# Side-chain substitutions in a minibinder against ATP synthase subunit delta

The target was ATP synthase subunit delta from Bacillaceae.

Target sequence: MKNRLKARRYAEALYEVASERGHCDLIEAELMVIKEVFYAKSELVSFLQNPQQWMNRARIIKSTFTTFSSEVVKTLLIMVEHHAEKEVGSMVDYYVTLLNRDRCIGVGKVLTAEPLAEERLEEISVRFAPKFNFKRLKLINVIEPDILGGFKIIVNQQVYDASVQGRLRNMKKNFVPLYKR

Starting minibinder sequence: GDDDDDDDDEEDEEEEEEEAELMKAIINLLRELARLARSGDSSEETKKRFKELQEEVERLLREYIRFQQ

Structure prediction before any mutation:
Amino acid sequence: MKNRLKARRYAEALYEVASERGHCDLIEAELMVIKEVFYAKSELVSFLQNPQQWMNRARIIKSTFTTFSSEVVKTLLIMVEHHAEKEVGSMVDYYVTLLNRDRCIGVGKVLTAEPLAEERLEEISVRFAPKFNFKRLKLINVIEPDILGGFKIIVNQQVYDASVQGRLRNMKKNFVPLYKR
Amino acid sequence: GDDDDDDDDEEDEEEEEEEAELMKAIINLLRELARLARSGDSSEETKKRFKELQEEVERLLREYIRFQQ
């Protein structure tokens, strides 16, 4: 999709400038705010797309984000000028992907039957980062009762399964070839 | 300019002033949304406030567009 390609290119350009200036974390934080404002406001995107609002577009962006980094504001202005305002959320996501890639941060989830305490989630993140070949993991806890017990970690396409469900499935697998013959 | 010109100018000025005030309100709400999101406060009170502001921004944007029709 051509619009997704534009969002990626905007994110790459912004990330390159952010990296050169040492502002990657500041700009990430600002982009997450912008995603909340733009992504949550379908009427705002529709408004910015309206040709009758051409003179209002720059004013809205500059006035709303007046305390944000000039790199970020300029990127938004360029995107709106090129009618890519609906791709702002995607641009933010691509920027975060580039940042995580360069920092060897894996992003994923840990499935459990009951909620994990924050301390336990952090312990799992630290313990399992090397097993997924990352320096750090950013994990969210997702409740999945069918796991029965233990936990299951999913990072991209890689899975570490230490669940009761997984152990039962492996027991069936070991017996089925013998019994089916 | 006579009374007709003055009446047309005053009506146009009133419409422009109302439009400008509505845009100022929209921008102020957007700035408040950005401030709340930037605070990092994930409390239920803040989430509720954020959602209320989102709905108000959307309402004012629709009103602004209708005002221009």

All structures and outcomes here were computed, and describe the expected quality of an interface that was not tested by experiment.

## The interface around target F47 and E43

The first trial made I65V in the binder's second helix, where isoleucine packed against target F47. The substitution was predicted to be neutral, and the starting design remained the incumbent, the best design so far. Valine still reached F47, suggesting that the extra carbon of isoleucine added little.

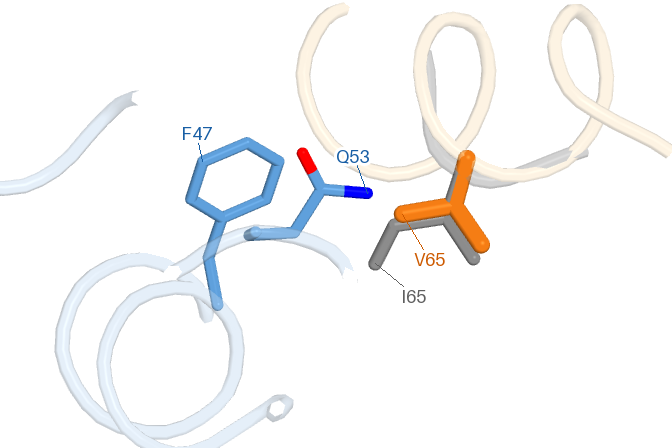
I65V near target F47 and Q53, with the old side chain in gray, the new one in orange and target residues in blue. Only one of the repeated predictions is pictured each time, with dashes for its possible hydrogen bonds; the text follows the consensus of the predictions, so the two can differ.

The second trial combined M23G, L61V and Y64R. Binder M23, in the first helix, lay against target F47, N56 and I60, while L61 touched target E43, L44 and F47. Binder Y64 rested on target F47 and Q53 and hydrogen-bonded to N56. The combination was predicted to be strongly deleterious and was discarded. The variant could not be placed reliably on the target, perhaps because much of the nonpolar surface around F47 had been removed at once.

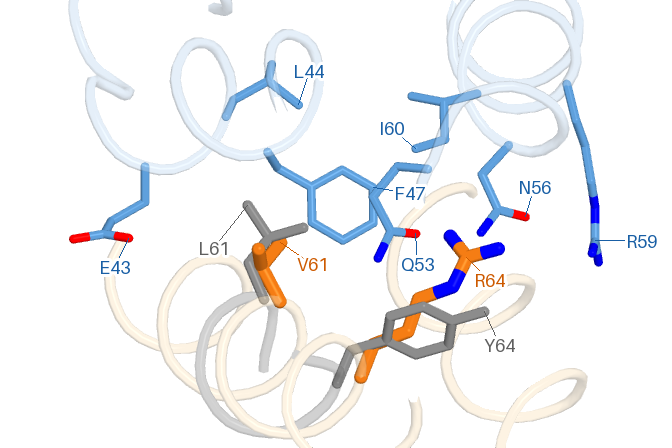
Y64R and L61V near target E43, L44, F47, Q53 and N56.

Next came V57F, at a second-helix position with no consistent target contact. This variant was predicted to bind far more weakly and was rejected. No dependable binding mode emerged. The contacts did not explain this, although a bulky ring might have crowded the interface or the binder's own core.

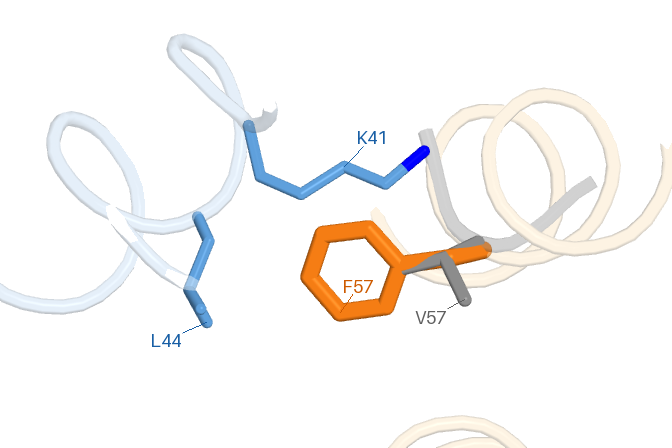
V57F near target K41 and L44.

The fourth trial, I27V, shortened a first-helix residue that packed against target R59 and S63. Weaker binding was predicted, so isoleucine stayed. Valine retained S63 but no longer reached R59, and binder M23 lost its contact with target F47. The longer side chain may have helped to seat this stretch of helix.

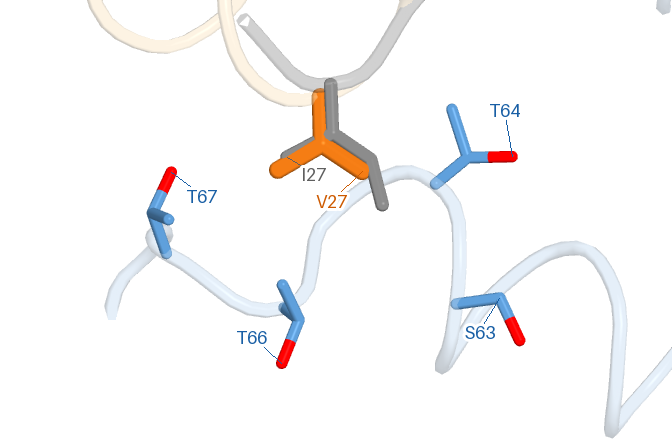
I27V near target S63, T64, T66 and T67.

In the fifth trial, E58N replaced a second-helix glutamate that lay against target E43. The substitution was predicted to be beneficial, and the variant became the incumbent. Asparagine kept that packing and added a hydrogen bond to the E43 backbone. A neutral amide probably suited the site because it could donate this bond while avoiding repulsion between like charges.

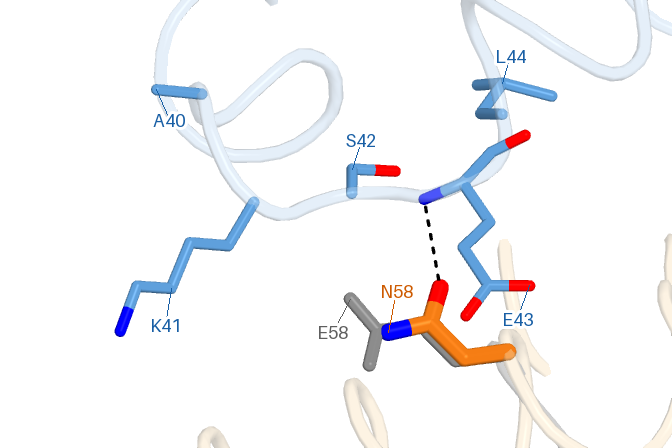
E58N beside target residues A40 to L44, including E43.

## The interface along target Q53 to T64

The sixth trial introduced I27F, L30R and A34T into the first helix. Binder I27 contacted target R59 and S63, L30 packed against target L44 and T64, and A34 only grazed target V33, V37 and F65. Together they were predicted to be highly deleterious, and none was kept. The modelled complex had no reliable arrangement. Burying a charge against L44 was a plausible cause, but it could not be separated from the other substitutions.

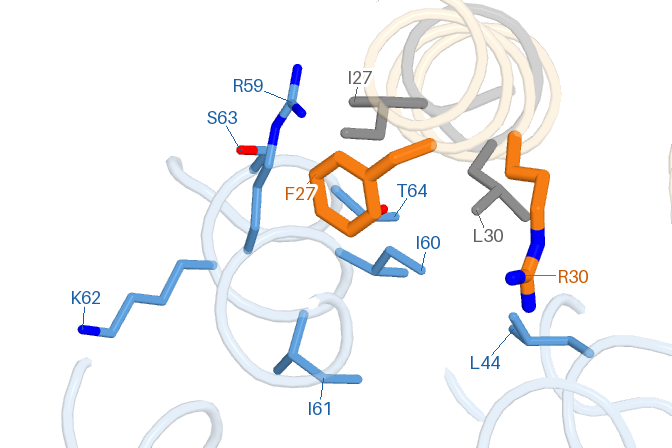
L30R and I27F near target L44, R59, I60, S63 and T64.

Q68L, near the binder's C-terminus, replaced a glutamine that hydrogen-bonded to target Q53. Binding was predicted to be much weaker, and the incumbent stood. The variant found no well-defined position on the target. Leucine cannot form a side-chain hydrogen bond, so this end of the helix may have needed a polar anchor, though that loss alone did not readily account for so large an effect.

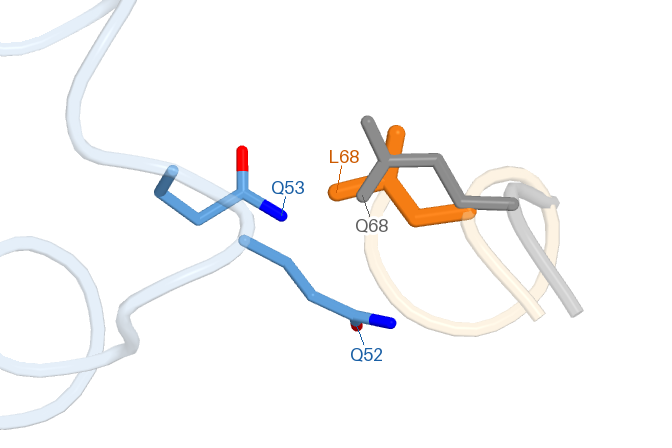
Q68L near target Q52 and Q53.

The eighth trial made M23A alone, at the methionine that lay against target F47, N56 and I60. Alanine was predicted to be severely deleterious and was not adopted. As with the earlier combination containing M23G, no trustworthy complex was obtained. A methyl group was presumably too short to fill the space that methionine had occupied.

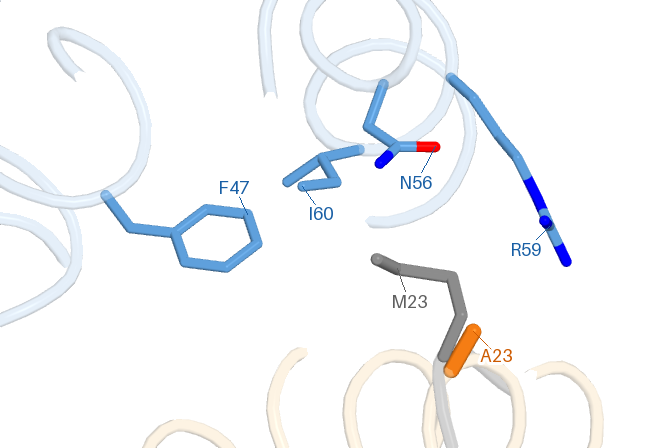
M23A near target F47, N56, R59 and I60.

## The interface from target E30 and V33 across to R59

The ninth trial combined K24Y, R38M and N58M. Binder K24 had marginal contact with target R59. Binder R38 formed a salt bridge with target E30, hydrogen-bonded to T67 and packed against V33 and F68, while binder N58 lay against target E43 and bonded to its backbone. The variant was predicted to bind far more weakly and was set aside.

The binder had shifted, bringing M38 onto target E43, L44 and F47 and M58 onto target T67, while Y24 made no lasting contact. Binder R31 lost its packing on target S63, R62 its packing on target E43, and Y64 its hydrogen bond to target N56. Exchanging polar anchors for methionines may have left the orientation poorly specified.

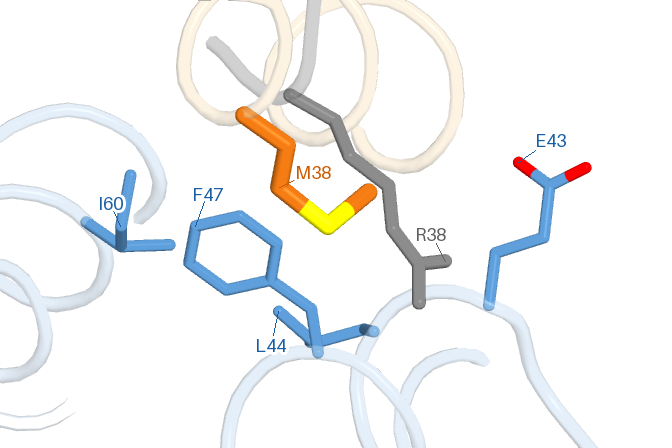
R38M with target E43, L44, F47 and I60.

I27V returned in the tenth trial, alongside Q54V and L61K. In the incumbent, I27 touched target R59 and S63, Q54 brushed target E36 and Y39, and L61 packed against target E43, L44 and F47. A strongly deleterious effect was predicted, and the set was dropped. The binder docked differently, with V27 on target E36 and V37, and V54 on target T66. Binder K61 formed a salt bridge with target E30, bonded to the T67 backbone and lay against T67 and F68. Lysine may have been poorly suited to the nonpolar L44 and F47 patch, although its effect was not isolated.

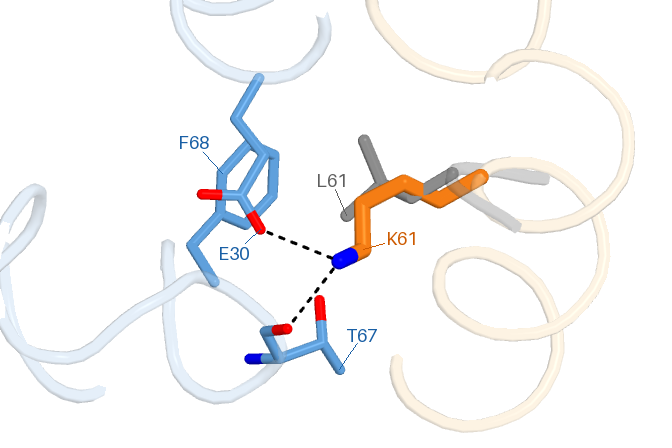
L61K with target E30, T67 and F68.

The eleventh trial made A20E, L33M and A34V in the first helix. Binder A20 had no regular target contact, L33 lightly touched target V37, and A34 sat at the limit of contact with target V33, V37 and F65. This variant was predicted to bind more tightly and became the incumbent, carrying all three substitutions forward with E58N.

Binder E20 formed a salt bridge with target R59, and V34 packed against target V33, F65 and F68, while M33 remained only marginally in touch with target V37. Charge pairing and fuller hydrophobic packing were both plausible contributors, but no substitution could be credited individually.

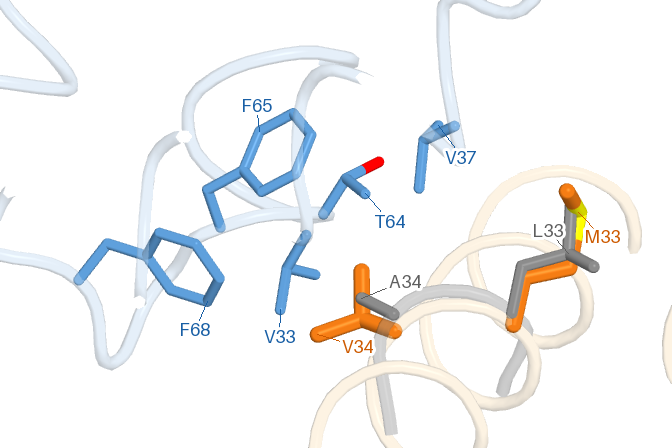
A34V and L33M near target V33, V37, T64, F65 and F68.

## The first helix and its surroundings

The twelfth trial tested M23Q, at a methionine that now contacted target F47, N56, R59 and I60. It was predicted to be deleterious, and methionine was retained. Glutamine hydrogen-bonded to N56 and still touched I60, but lost F47 and R59. Binder I27 gained packing on target I60, as did Q68 on target Q53. However, binder E20 and I27 both lost target R59, and Y64 lost target Q53. Taken with the alanine result, this suggested that side-chain length was useful at position 23, but that a polar amide could not replace nonpolar packing.

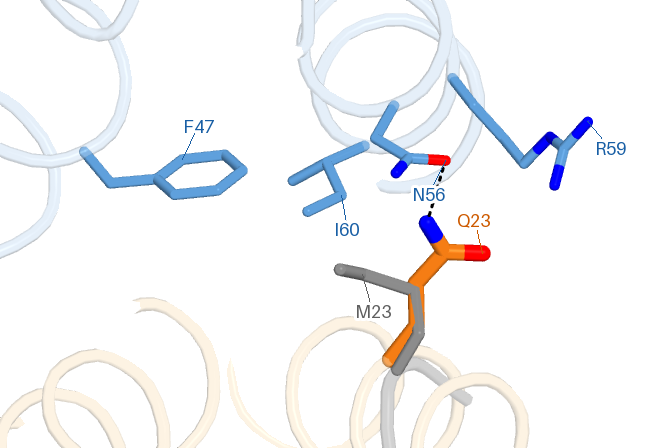
M23Q near target F47, N56, R59 and I60.

E15D shortened an acidic binder residue that had no persistent contact with the target. The prediction was neutral, leaving the incumbent unchanged. Aspartate likewise made no steady contact, and conserving the charge away from the interface probably disturbed little.

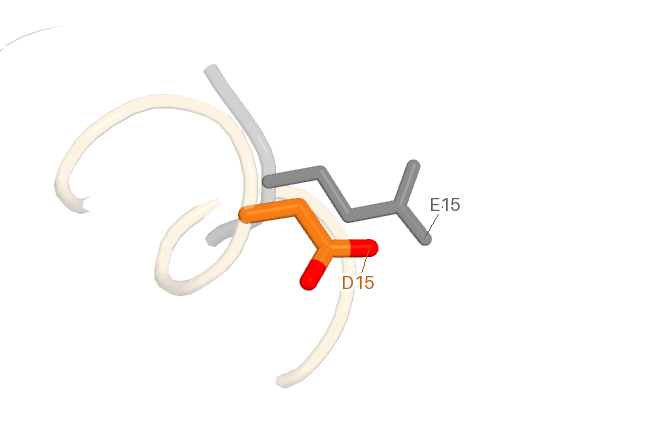
E15D, with no target residue close enough to be drawn.

The fourteenth trial made R38I alone, replacing the arginine that paired with target E30, bonded to T67 and lay against V33 and F68. Much weaker binding was predicted, so arginine stayed. The binder adopted another orientation, with I38 on target E43 and F47. This resembled the move seen with the combination containing R38M, and suggested that the polar interactions of arginine helped to hold the binder in register.

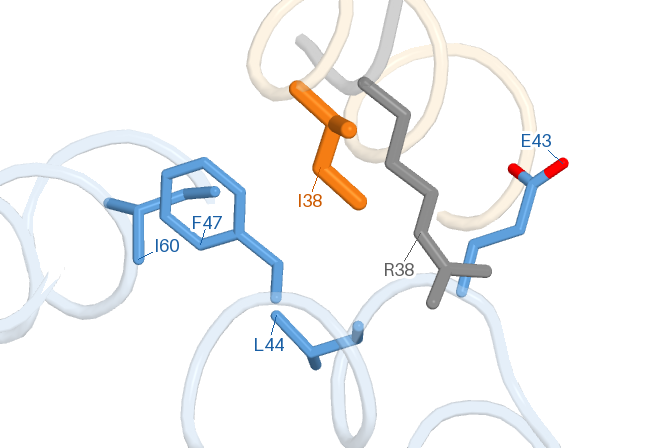
R38I with target E43, L44, F47 and I60.

The fifteenth trial combined L30F, R31P and R38Q. Binder L30 packed against target L44 and T64, while R31 lay on target S63 and T64 and hydrogen-bonded to the S63 backbone. Binder R38 again engaged target E30, V33, T67 and F68. The combination was predicted to be highly deleterious and was rejected.

Binder F30 extended its packing to target V37 and I60, but P31 made no sustained contact and I27 lost target S63. Binder Q38 kept target V33 and F68 while losing the salt bridge and hydrogen bond. These losses, perhaps compounded by proline distorting the helix, may have outweighed any gain from the larger ring.

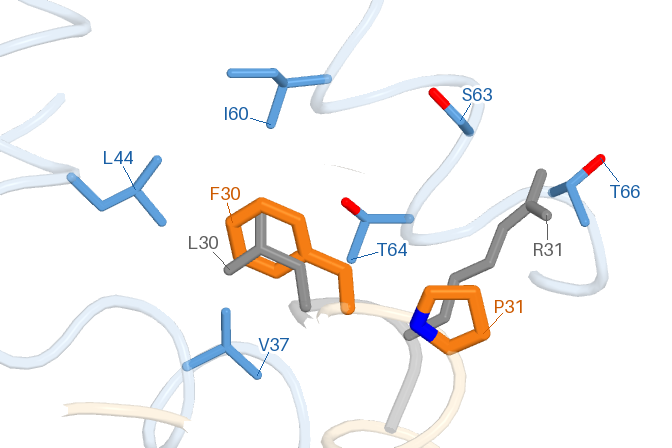
L30F and R31P near target V37, L44, I60, S63 and T64.

## The interface as a whole

The best design was the variant from the eleventh trial, carrying A20E, L33M, A34V and E58N. It was predicted to bind far more tightly than the starting design, with a confidently modelled interface. In this model, binder N58 still packed against target E43 but hydrogen-bonded to target Y39, which binder Q54 also touched.

Final minibinder sequence: GDDDDDDDDEEDEEEEEEEEELMKAIINLLREMVRLARSGDSSEETKKRFKELQEEVNRLLREYIRFQQ

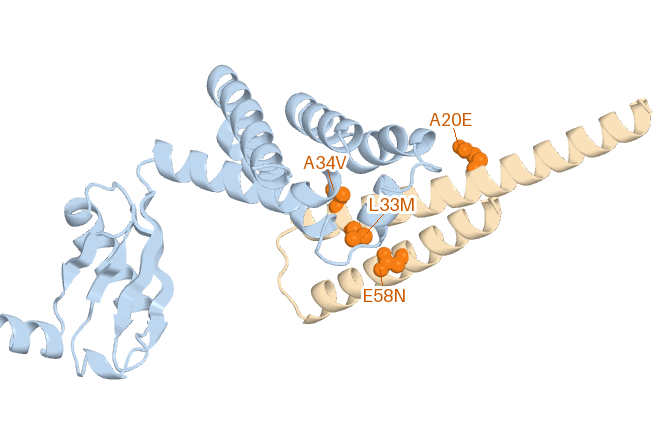
The whole final complex, with the target in pale blue, the binder in pale orange and side chains that differ from the start as orange spheres.

The predictions favored nonpolar packing across the middle of the interface. A long hydrophobic side chain at binder position 23 suited target F47 and I60, and isoleucine was preferred to valine at 27. Binder L30, L61 and Y64 covered target L44 and F47, although they were changed only in combinations. Position 65 accepted either isoleucine or valine.

Around this core, the predictions favored specific polar partners: binder R38 for target E30 and T67, Q68 for target Q53, and neutral N58 beside target E43. The best design also retained binder R31 on the target S63 backbone and R62 paired with target E43. Binder E20 opposite target R59 and V34 against target V33, F65 and F68 were favored as part of a set with M33.

The predictions disfavored a small or polar residue at binder position 23, a bulky ring at 57, and hydrophobic replacements for R38 or Q68. With less certainty, since these appeared only in combinations, they also argued against positive charge at 30 or 61 and proline at 31.